User: How does an antibody grip a site where acidic side chains and exposed backbone lie among hydrophobic patches? My target is a DUF4314 domain-containing protein.

Target sequence: MNAKIVELLKRRYPAGTRVRLLKMEDPNPVPVGMLGTVEDVDDIGSLIVQWDNGRQLHVLHGIDEVEKIDS

Starting antibody Fv: VH: QVQLVQSGAEVKKPGSSVKVSCKASGGRFRLYIMNWVRQAPGQGLEWMGGIVPYNGITNYAQKFQGRVTITADKSTSTAYMELSSLRSEDTAVYYCARNLHPGYEGSYGMGVWGQGTTVTVSS VL: QSVLTQPPSASGTPGQRVTISCSGSSSISGGYIINWYQQLPGTAPKLLIYDNNKRPSGVPDRFSGSKSGTSASLAISGLQSEDEADYYCAASKRGTLFTVFGGGIKLTVL

Modelled complex:
Amino acid sequence: MNAKIVELLKRRYPAGTRVRLLKMEDPNPVPVGMLGTVEDVDDIGSLIVQWDNGRQLHVLHGIDEVEKIDS
Amino acid sequence: QVQLVQSGAEVKKPGSSVKVSCKASGGRFRLYIMNWVRQAPGQGLEWMGGIVPYNGITNYAQKFQGRVTITADKSTSTAYMELSSLRSEDTAVYYCARNLHPGYEGSYGMGVWGQGTTVTVSS
Amino acid sequence: QSVLTQPPSASGTPGQRVTISCSGSSSISGGYIINWYQQLPGTAPKLLIYDNNKRPSGVPDRFSGSKSGTSASLAISGLQSEDEADYYCAASKRGTLFTVFGGGIKLTVL
């Protein structure tokens, strides 16, 4: 079952978590270094992020990388 | 252009298993959800399950839970669907279908389809 | 099991506007996205409408989709003979890996 991966992600990235993008493989990505706020983690391992530049691309667990930013 | 090319037709006996392959060419295989959909003769489309290649998460329709296994090999850009304990009702065309958009957008339309693989189960 | 219901058949004449419906059970309320597929005889399905009302590149604008509550519609304006096909709605639950197809509807162009 994939629920353990998703549960760990939800604990690590609760809503309101600030992140910085380190790596994204989308052909038209959010720029590396962009800051955003996690809104949710879905059941297929996506971080739903509102990026500070207005983009609304998910972060894909297994490919992309972010780091948490202390508040 | 992305193309999905499936393995060839199979004739199987009841009780056996079949494993269908689906090779993607063009595009970034690991970014897209891959689905498996079947269609029995004269019948409608039936979603069997899917896989998220970049993290290995799978889900299956309840009807197939316990009989279907979907896997992906990112190094060869190939998805596989294995259906076990075959019965005559499993005679169908089996399609792989990739989502149109990568997982970044939260969209689920299946925009790219393989040619289909006919599996015939007869005693 | 979630069920999407489509009428089994519909018909129209060239130039006519036809509307094809798709109804969900109460379990298909909110959180689901409707996609539409066209299947010509002997071919793989083709995505016609995604995310309720968006067209992929290459699909003519005479095809349009809408969704209201648990019901969805596909409209085909300026009906042409090549539109004779089977049409499927499909519901996908947001944030999950789950899709269910309707039973399909055979559209005949007279």

Advisor: It has to cover the greasy patches while giving nearby polar groups partners to replace water. The structures here are computed rather than measured, so every effect on binding is a prediction. Numbering is sequential along each chain.

User: My colleague thinks that heavy-chain arginine 28 to lysine with isoleucine 57 to glutamine weakens binding. Is that true?

Advisor: Yes, predicted binding is far poorer. Heavy-chain Arg28 starts out hydrogen-bonded to the backbone of target Glu25, while Ile57 rests against target Asn2 and Ile44. Polar glutamine may suit that spot less, but the mutant cannot be placed reliably, and neither mutation is isolated.

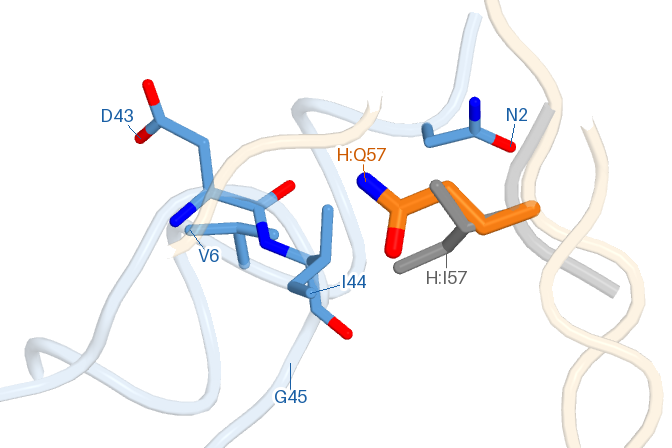
Heavy-chain isoleucine 57 to glutamine, overlaid on the earlier pose, with the old side chain gray, the new one orange, and target residues including Asn2 and Ile44 blue. Dashes in these pictures mark polar contacts in a single prediction; the text follows the consensus of the predictions, so the two can differ.

User: Would heavy-chain glutamate 105 to isoleucine compromise the hold on the target?

Advisor: Yes, the predicted hold is much weaker. The glutamate lies against target Leu57, which might seem to invite a hydrophobic replacement. Yet no dependable binding arrangement emerges, and the contacts do not explain why.

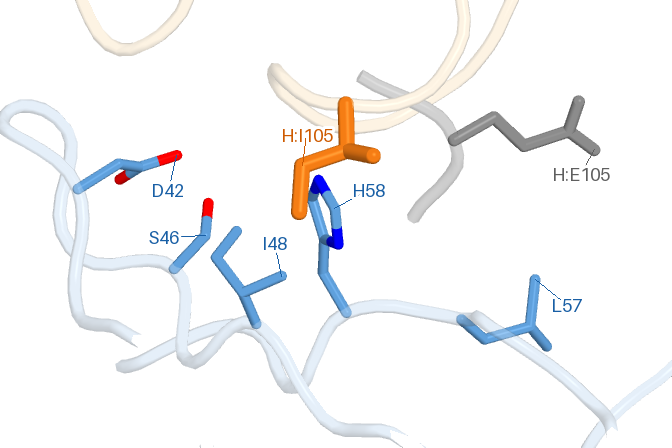
Heavy-chain glutamate 105 to isoleucine, overlaid on the earlier pose near target Leu57 and His58.

User: How does heavy-chain valine 52 to isoleucine with tyrosine 54 to leucine alter recognition?

Advisor: Predicted recognition worsens sharply. The valine meets target Ile44, and the tyrosine covers target Leu60 and Ile63. The mutant's placement is uncertain, but both replacements are hydrophobic, suggesting that shape matters as well as greasiness.

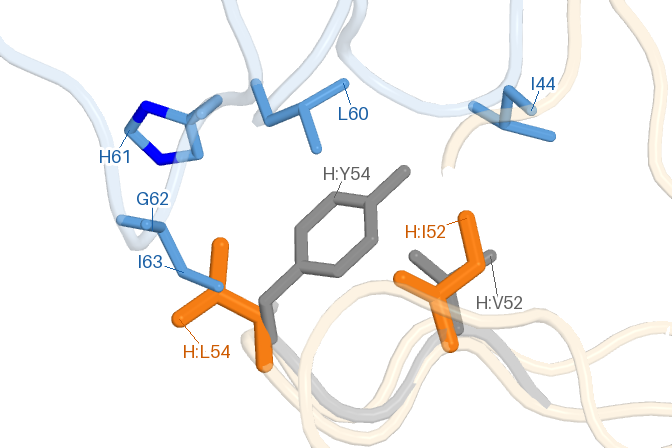
Heavy-chain valine 52 to isoleucine and tyrosine 54 to leucine, overlaid on the earlier pose near target Ile44, Leu60 and Ile63.

User: Does heavy-chain asparagine 55 to serine with isoleucine 57 to leucine leave affinity intact?

Advisor: No, predicted affinity drops steeply, with no trustworthy pose. The asparagine hydrogen-bonds to the target backbone at Ile44 and His61. Serine may be too short to reach, or leucine may fit target Asn2 and Ile44 less well than isoleucine.

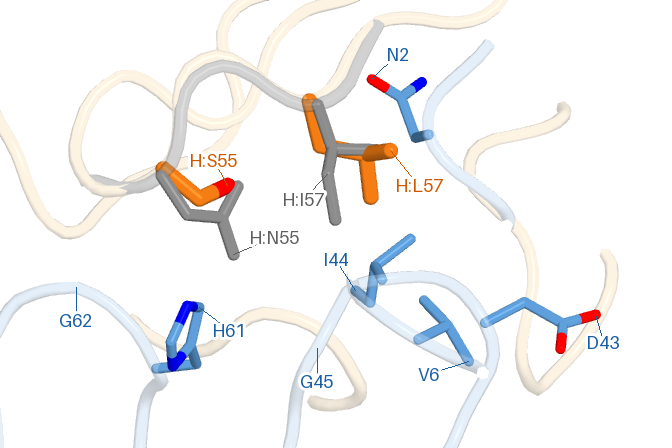
Heavy-chain asparagine 55 to serine and isoleucine 57 to leucine, overlaid on the earlier pose near target Asn2, Ile44 and His61.

User: Would heavy-chain glycine 103 to leucine be a gain or a loss?

Advisor: A large predicted gain, and this becomes the working design. Glycine only grazes target His58 and Leu60, whereas leucine settles against Leu60 and makes a backbone hydrogen bond to His58. Filling space beside a hydrophobic residue probably helps.

Heavy-chain Tyr54 also gains a hydrogen bond to the backbone of target Gly45. The improvement comes despite heavy-chain Leu31 and Asn55 losing some packing, and heavy-chain Glu105 nearing the like-charged target Asp26.

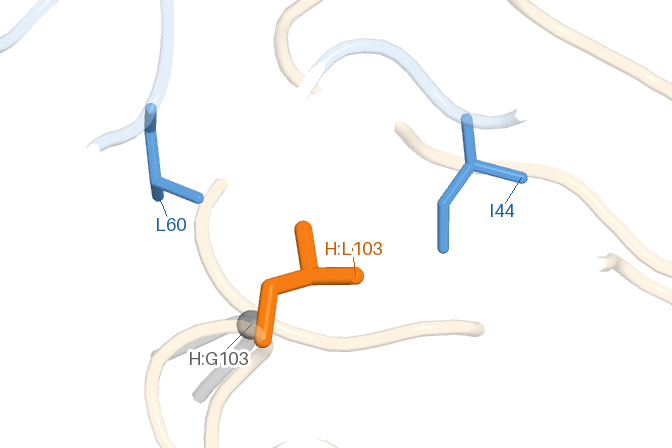
Heavy-chain glycine 103 to leucine beside target Ile44 and Leu60.

User: My colleague expects poorer binding from heavy-chain tyrosine 104 to arginine with light-chain threonine 96 to isoleucine. Do you agree?

Advisor: Yes, computed binding is far poorer. Arginine forms salt bridges with target Asp26 and Asp64, but gives up tyrosine's hydrogen bonds to the Glu25 and Asp26 backbone and part of its packing. Isoleucine only brushes target Asp43, where threonine rests, and heavy-chain Arg30 loses its salt bridge to target Glu25. The new charge pairs apparently cannot offset these losses.

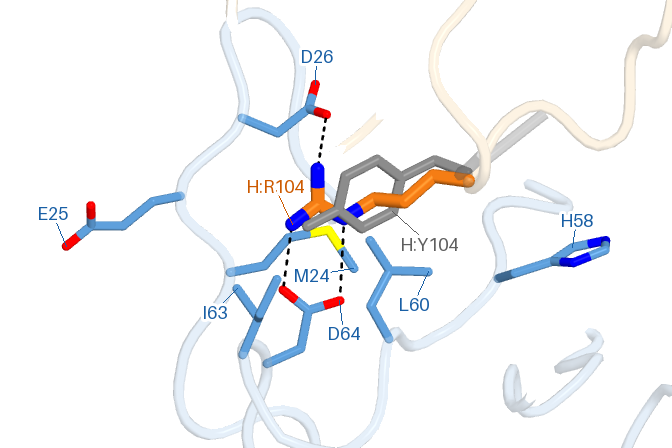
Heavy-chain tyrosine 104 to arginine among target Glu25, Asp26 and Asp64.

User: Is heavy-chain tyrosine 104 to phenylalanine likely to compromise the hold?

Advisor: Yes, the modelled hold weakens greatly, and no reliable pose remains. Only the hydroxyl is removed, so its hydrogen bonding around target Glu25, Asp26 and Asp64 probably matters. A plain ring offers those groups no partner.

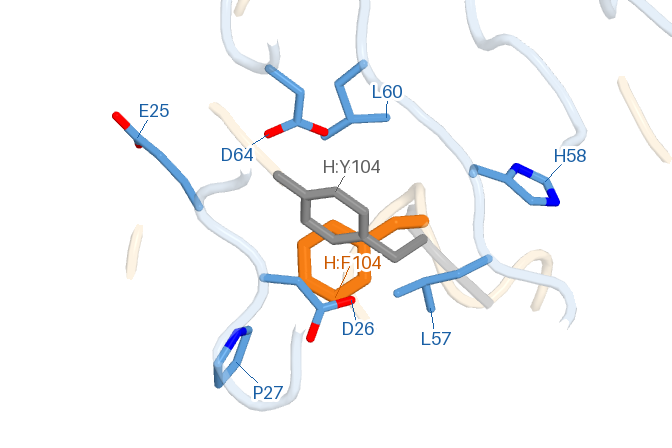
Heavy-chain tyrosine 104 to phenylalanine near target Glu25, Asp26 and Asp64.

User: What does heavy-chain tyrosine 54 to aspartate with tyrosine 104 to threonine do to recognition?

Advisor: It is predicted to worsen greatly. Both rings lie against target Leu60 in the working design, and the mutant has no convincing pose. Smaller side chains probably sacrifice that packing, while aspartate adds negative charge near an acidic surface.

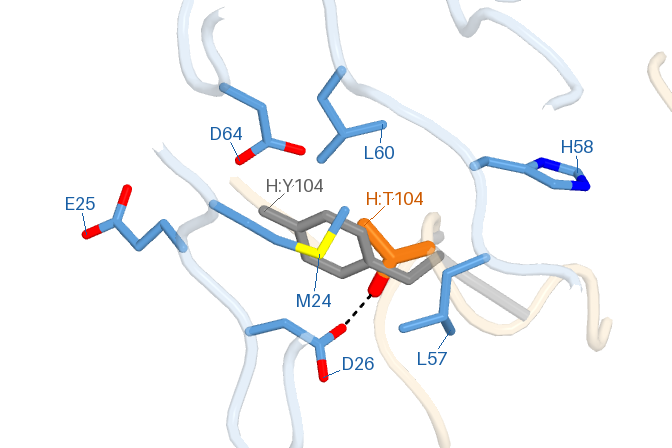
Heavy-chain tyrosine 104 to threonine near target Met24, Leu60 and Asp64.

User: Does affinity stay intact with heavy-chain glutamate 105 to serine and light-chain glycine 95 to arginine?

Advisor: No, computed affinity falls sharply. The chemistry looks attractive: serine removes a repulsion with target Asp26, and arginine adds a salt bridge to target Asp40 and packing against Asp42 and Ile48. Heavy-chain Tyr104 does lose its hydrogen bond to the Asp26 backbone, but the contacts hardly explain so large a drop.

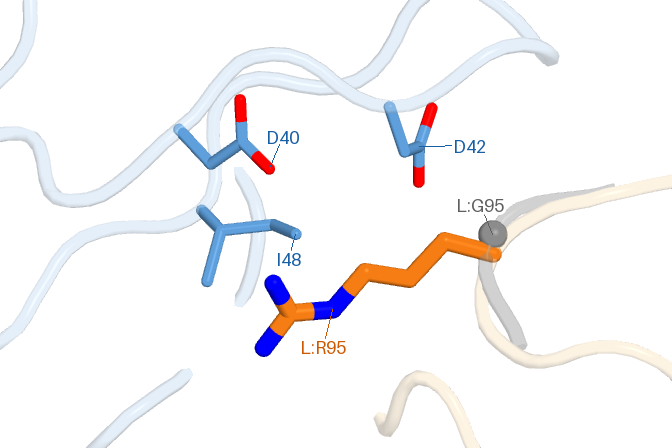
Light-chain glycine 95 to arginine beside target Asp40, Asp42 and Ile48.

User: Is heavy-chain arginine 30 to lysine with tyrosine 104 to histidine a gain or a loss?

Advisor: A predicted gain, and both mutations join the working design. Lysine preserves the salt bridge to target Glu25 and the contact with Ile63. Histidine packs less widely than tyrosine but stays against target Met24, Asp26 and Leu60. It keeps the hydrogen bond to Asp64 and trades those to the Glu25 and Asp26 backbone for one to the Asp26 side chain. A compact polar ring may suit these acids, though neither mutation can take sole credit.

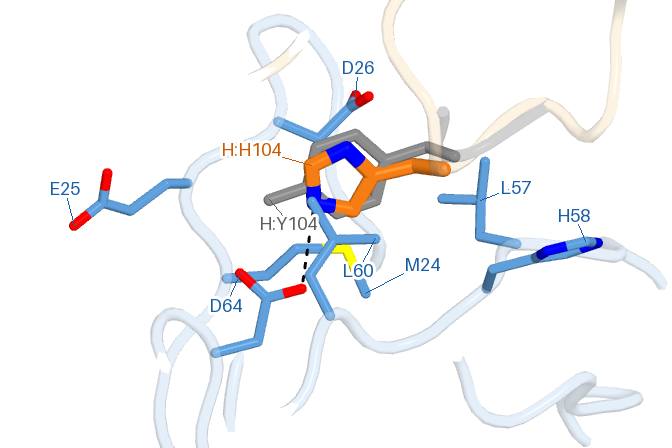
Heavy-chain tyrosine 104 to histidine among target Met24, Asp26, Leu60 and Asp64.

User: Does heavy-chain glycine 106 to glutamine weaken binding, as my colleague suspects?

Advisor: Yes, predicted binding is weaker. Glutamine packs against and hydrogen-bonds to target His58, which glycine scarcely reaches. However, heavy-chain Lys30 loses its salt bridge to target Glu25, and heavy-chain His104 its hydrogen bond to target Asp26. Those losses may outweigh the local gain.

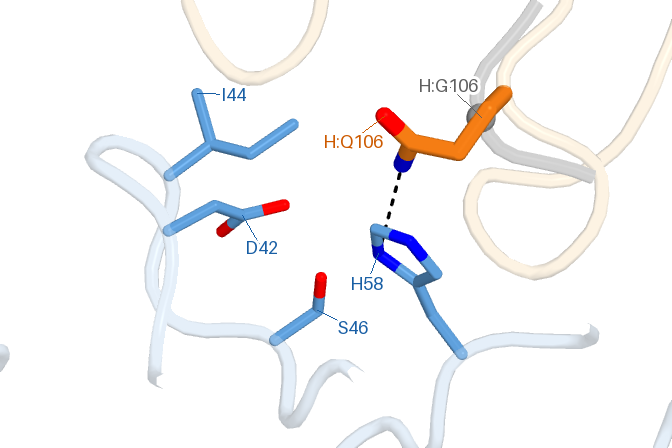
Heavy-chain glycine 106 to glutamine near target Ser46 and His58.

User: Would heavy-chain arginine 28 to lysine with histidine 104 to tyrosine loosen the hold?

Advisor: Yes, it is expected to loosen. Lysine keeps the hydrogen bond to the backbone of target Glu25, and tyrosine recovers its broader contacts in place of histidine's bond to the Asp26 side chain. This fits a preference for histidine, but the lysine could also be responsible.

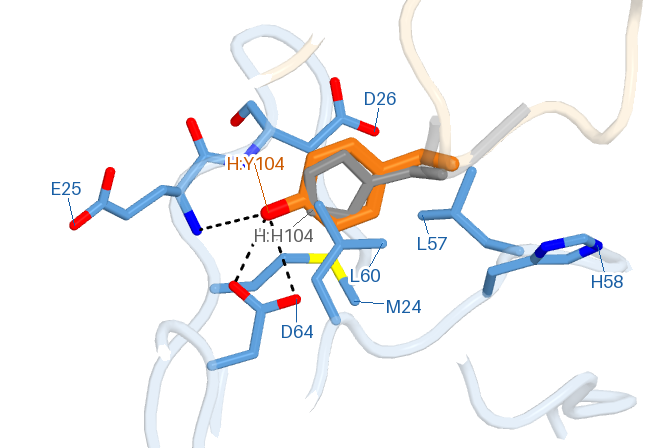
Heavy-chain histidine 104 to tyrosine among target Glu25, Asp26 and Asp64.

User: How does recognition respond to heavy-chain arginine 28 to valine with tyrosine 32 to leucine?

Advisor: Modelled recognition worsens. Valine's side chain cannot replace arginine's hydrogen bond to the backbone of target Glu25, a plausible cause. Neither residue at heavy-chain position 32 contacts the target consistently, though an indirect effect is possible.

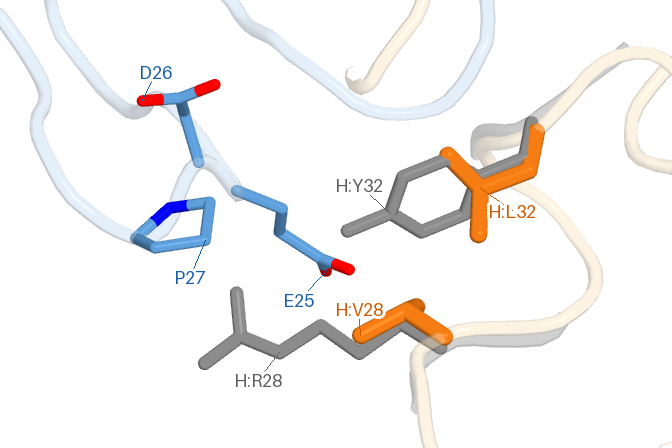
Heavy-chain arginine 28 to valine and tyrosine 32 to leucine, with target Glu25, Asp26 and Pro27.

User: Does light-chain leucine 97 to valine leave affinity intact?

Advisor: Yes, predicted affinity is about the same. Both side chains merely skim target Ile44, which may explain the tolerance, and contacts elsewhere are both gained and lost. The working design keeps leucine.

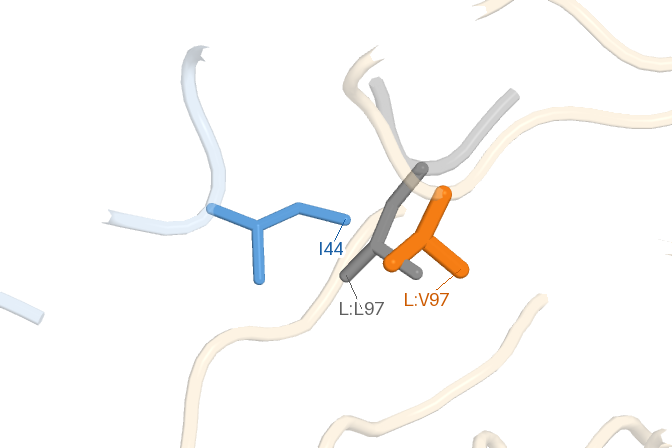
Light-chain leucine 97 to valine near target Ile44.

User: Would heavy-chain arginine 28 to histidine with valine 52 to tyrosine be a gain or a loss?

Advisor: A large predicted loss. Histidine leans on target Pro27 instead of bonding to the Glu25 backbone, and tyrosine gives up valine's contact with target Ile44. Heavy-chain Tyr54 also loses its contacts with target Gly45 and Leu60, suggesting that the bulky new ring disturbs their shared loop.

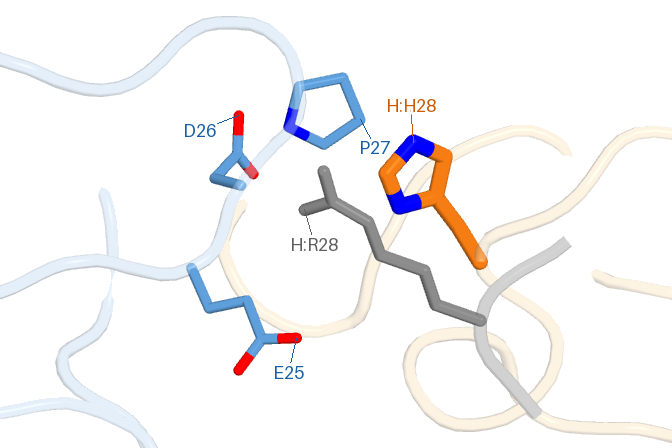
Heavy-chain arginine 28 to histidine beside target Glu25 and Pro27.

User: Which design ranks best overall, and what does this target want?

Advisor: The best carries heavy-chain glycine 103 to leucine, arginine 30 to lysine and tyrosine 104 to histidine, and is predicted to bind far better than the start.

Its sequence: VH: QVQLVQSGAEVKKPGSSVKVSCKASGGRFKLYIMNWVRQAPGQGLEWMGGIVPYNGITNYAQKFQGRVTITADKSTSTAYMELSSLRSEDTAVYYCARNLHPLHEGSYGMGVWGQGTTVTVSS VL: QSVLTQPPSASGTPGQRVTISCSGSSSISGGYIINWYQQLPGTAPKLLIYDNNKRPSGVPDRFSGSKSGTSASLAISGLQSEDEADYYCAASKRGTLFTVFGGGIKLTVL

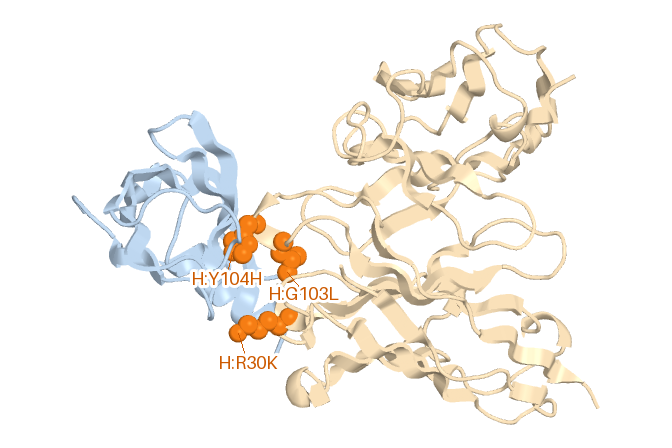
The whole final complex, with the target pale blue, the binder pale orange and side chains that differ from the start as orange spheres.

The predictions favor an interface carried by the heavy chain, with hydrophobic Leu103 against target Leu60 and a hydrogen-bonding ring, His104, at target Asp26 and Asp64. Target Glu25 takes a backbone hydrogen bond from heavy-chain Arg28 and a positive partner at position 30. Heavy-chain Val52, Tyr54 and Ile57 cover target Ile44, Leu60 and Ile63, while heavy-chain Asn55 and light-chain Gly95 bond to the target backbone. Keeping heavy-chain Glu105 is also favored, for unclear reasons.

On the heavy chain, the predictions argue against a nonpolar ring at 104, glutamine at 106 and, from paired mutations only, reshaping positions 52, 54, 55 and 57. They also caution against adding salt bridges at the expense of existing hydrogen bonds, however acidic the target looks.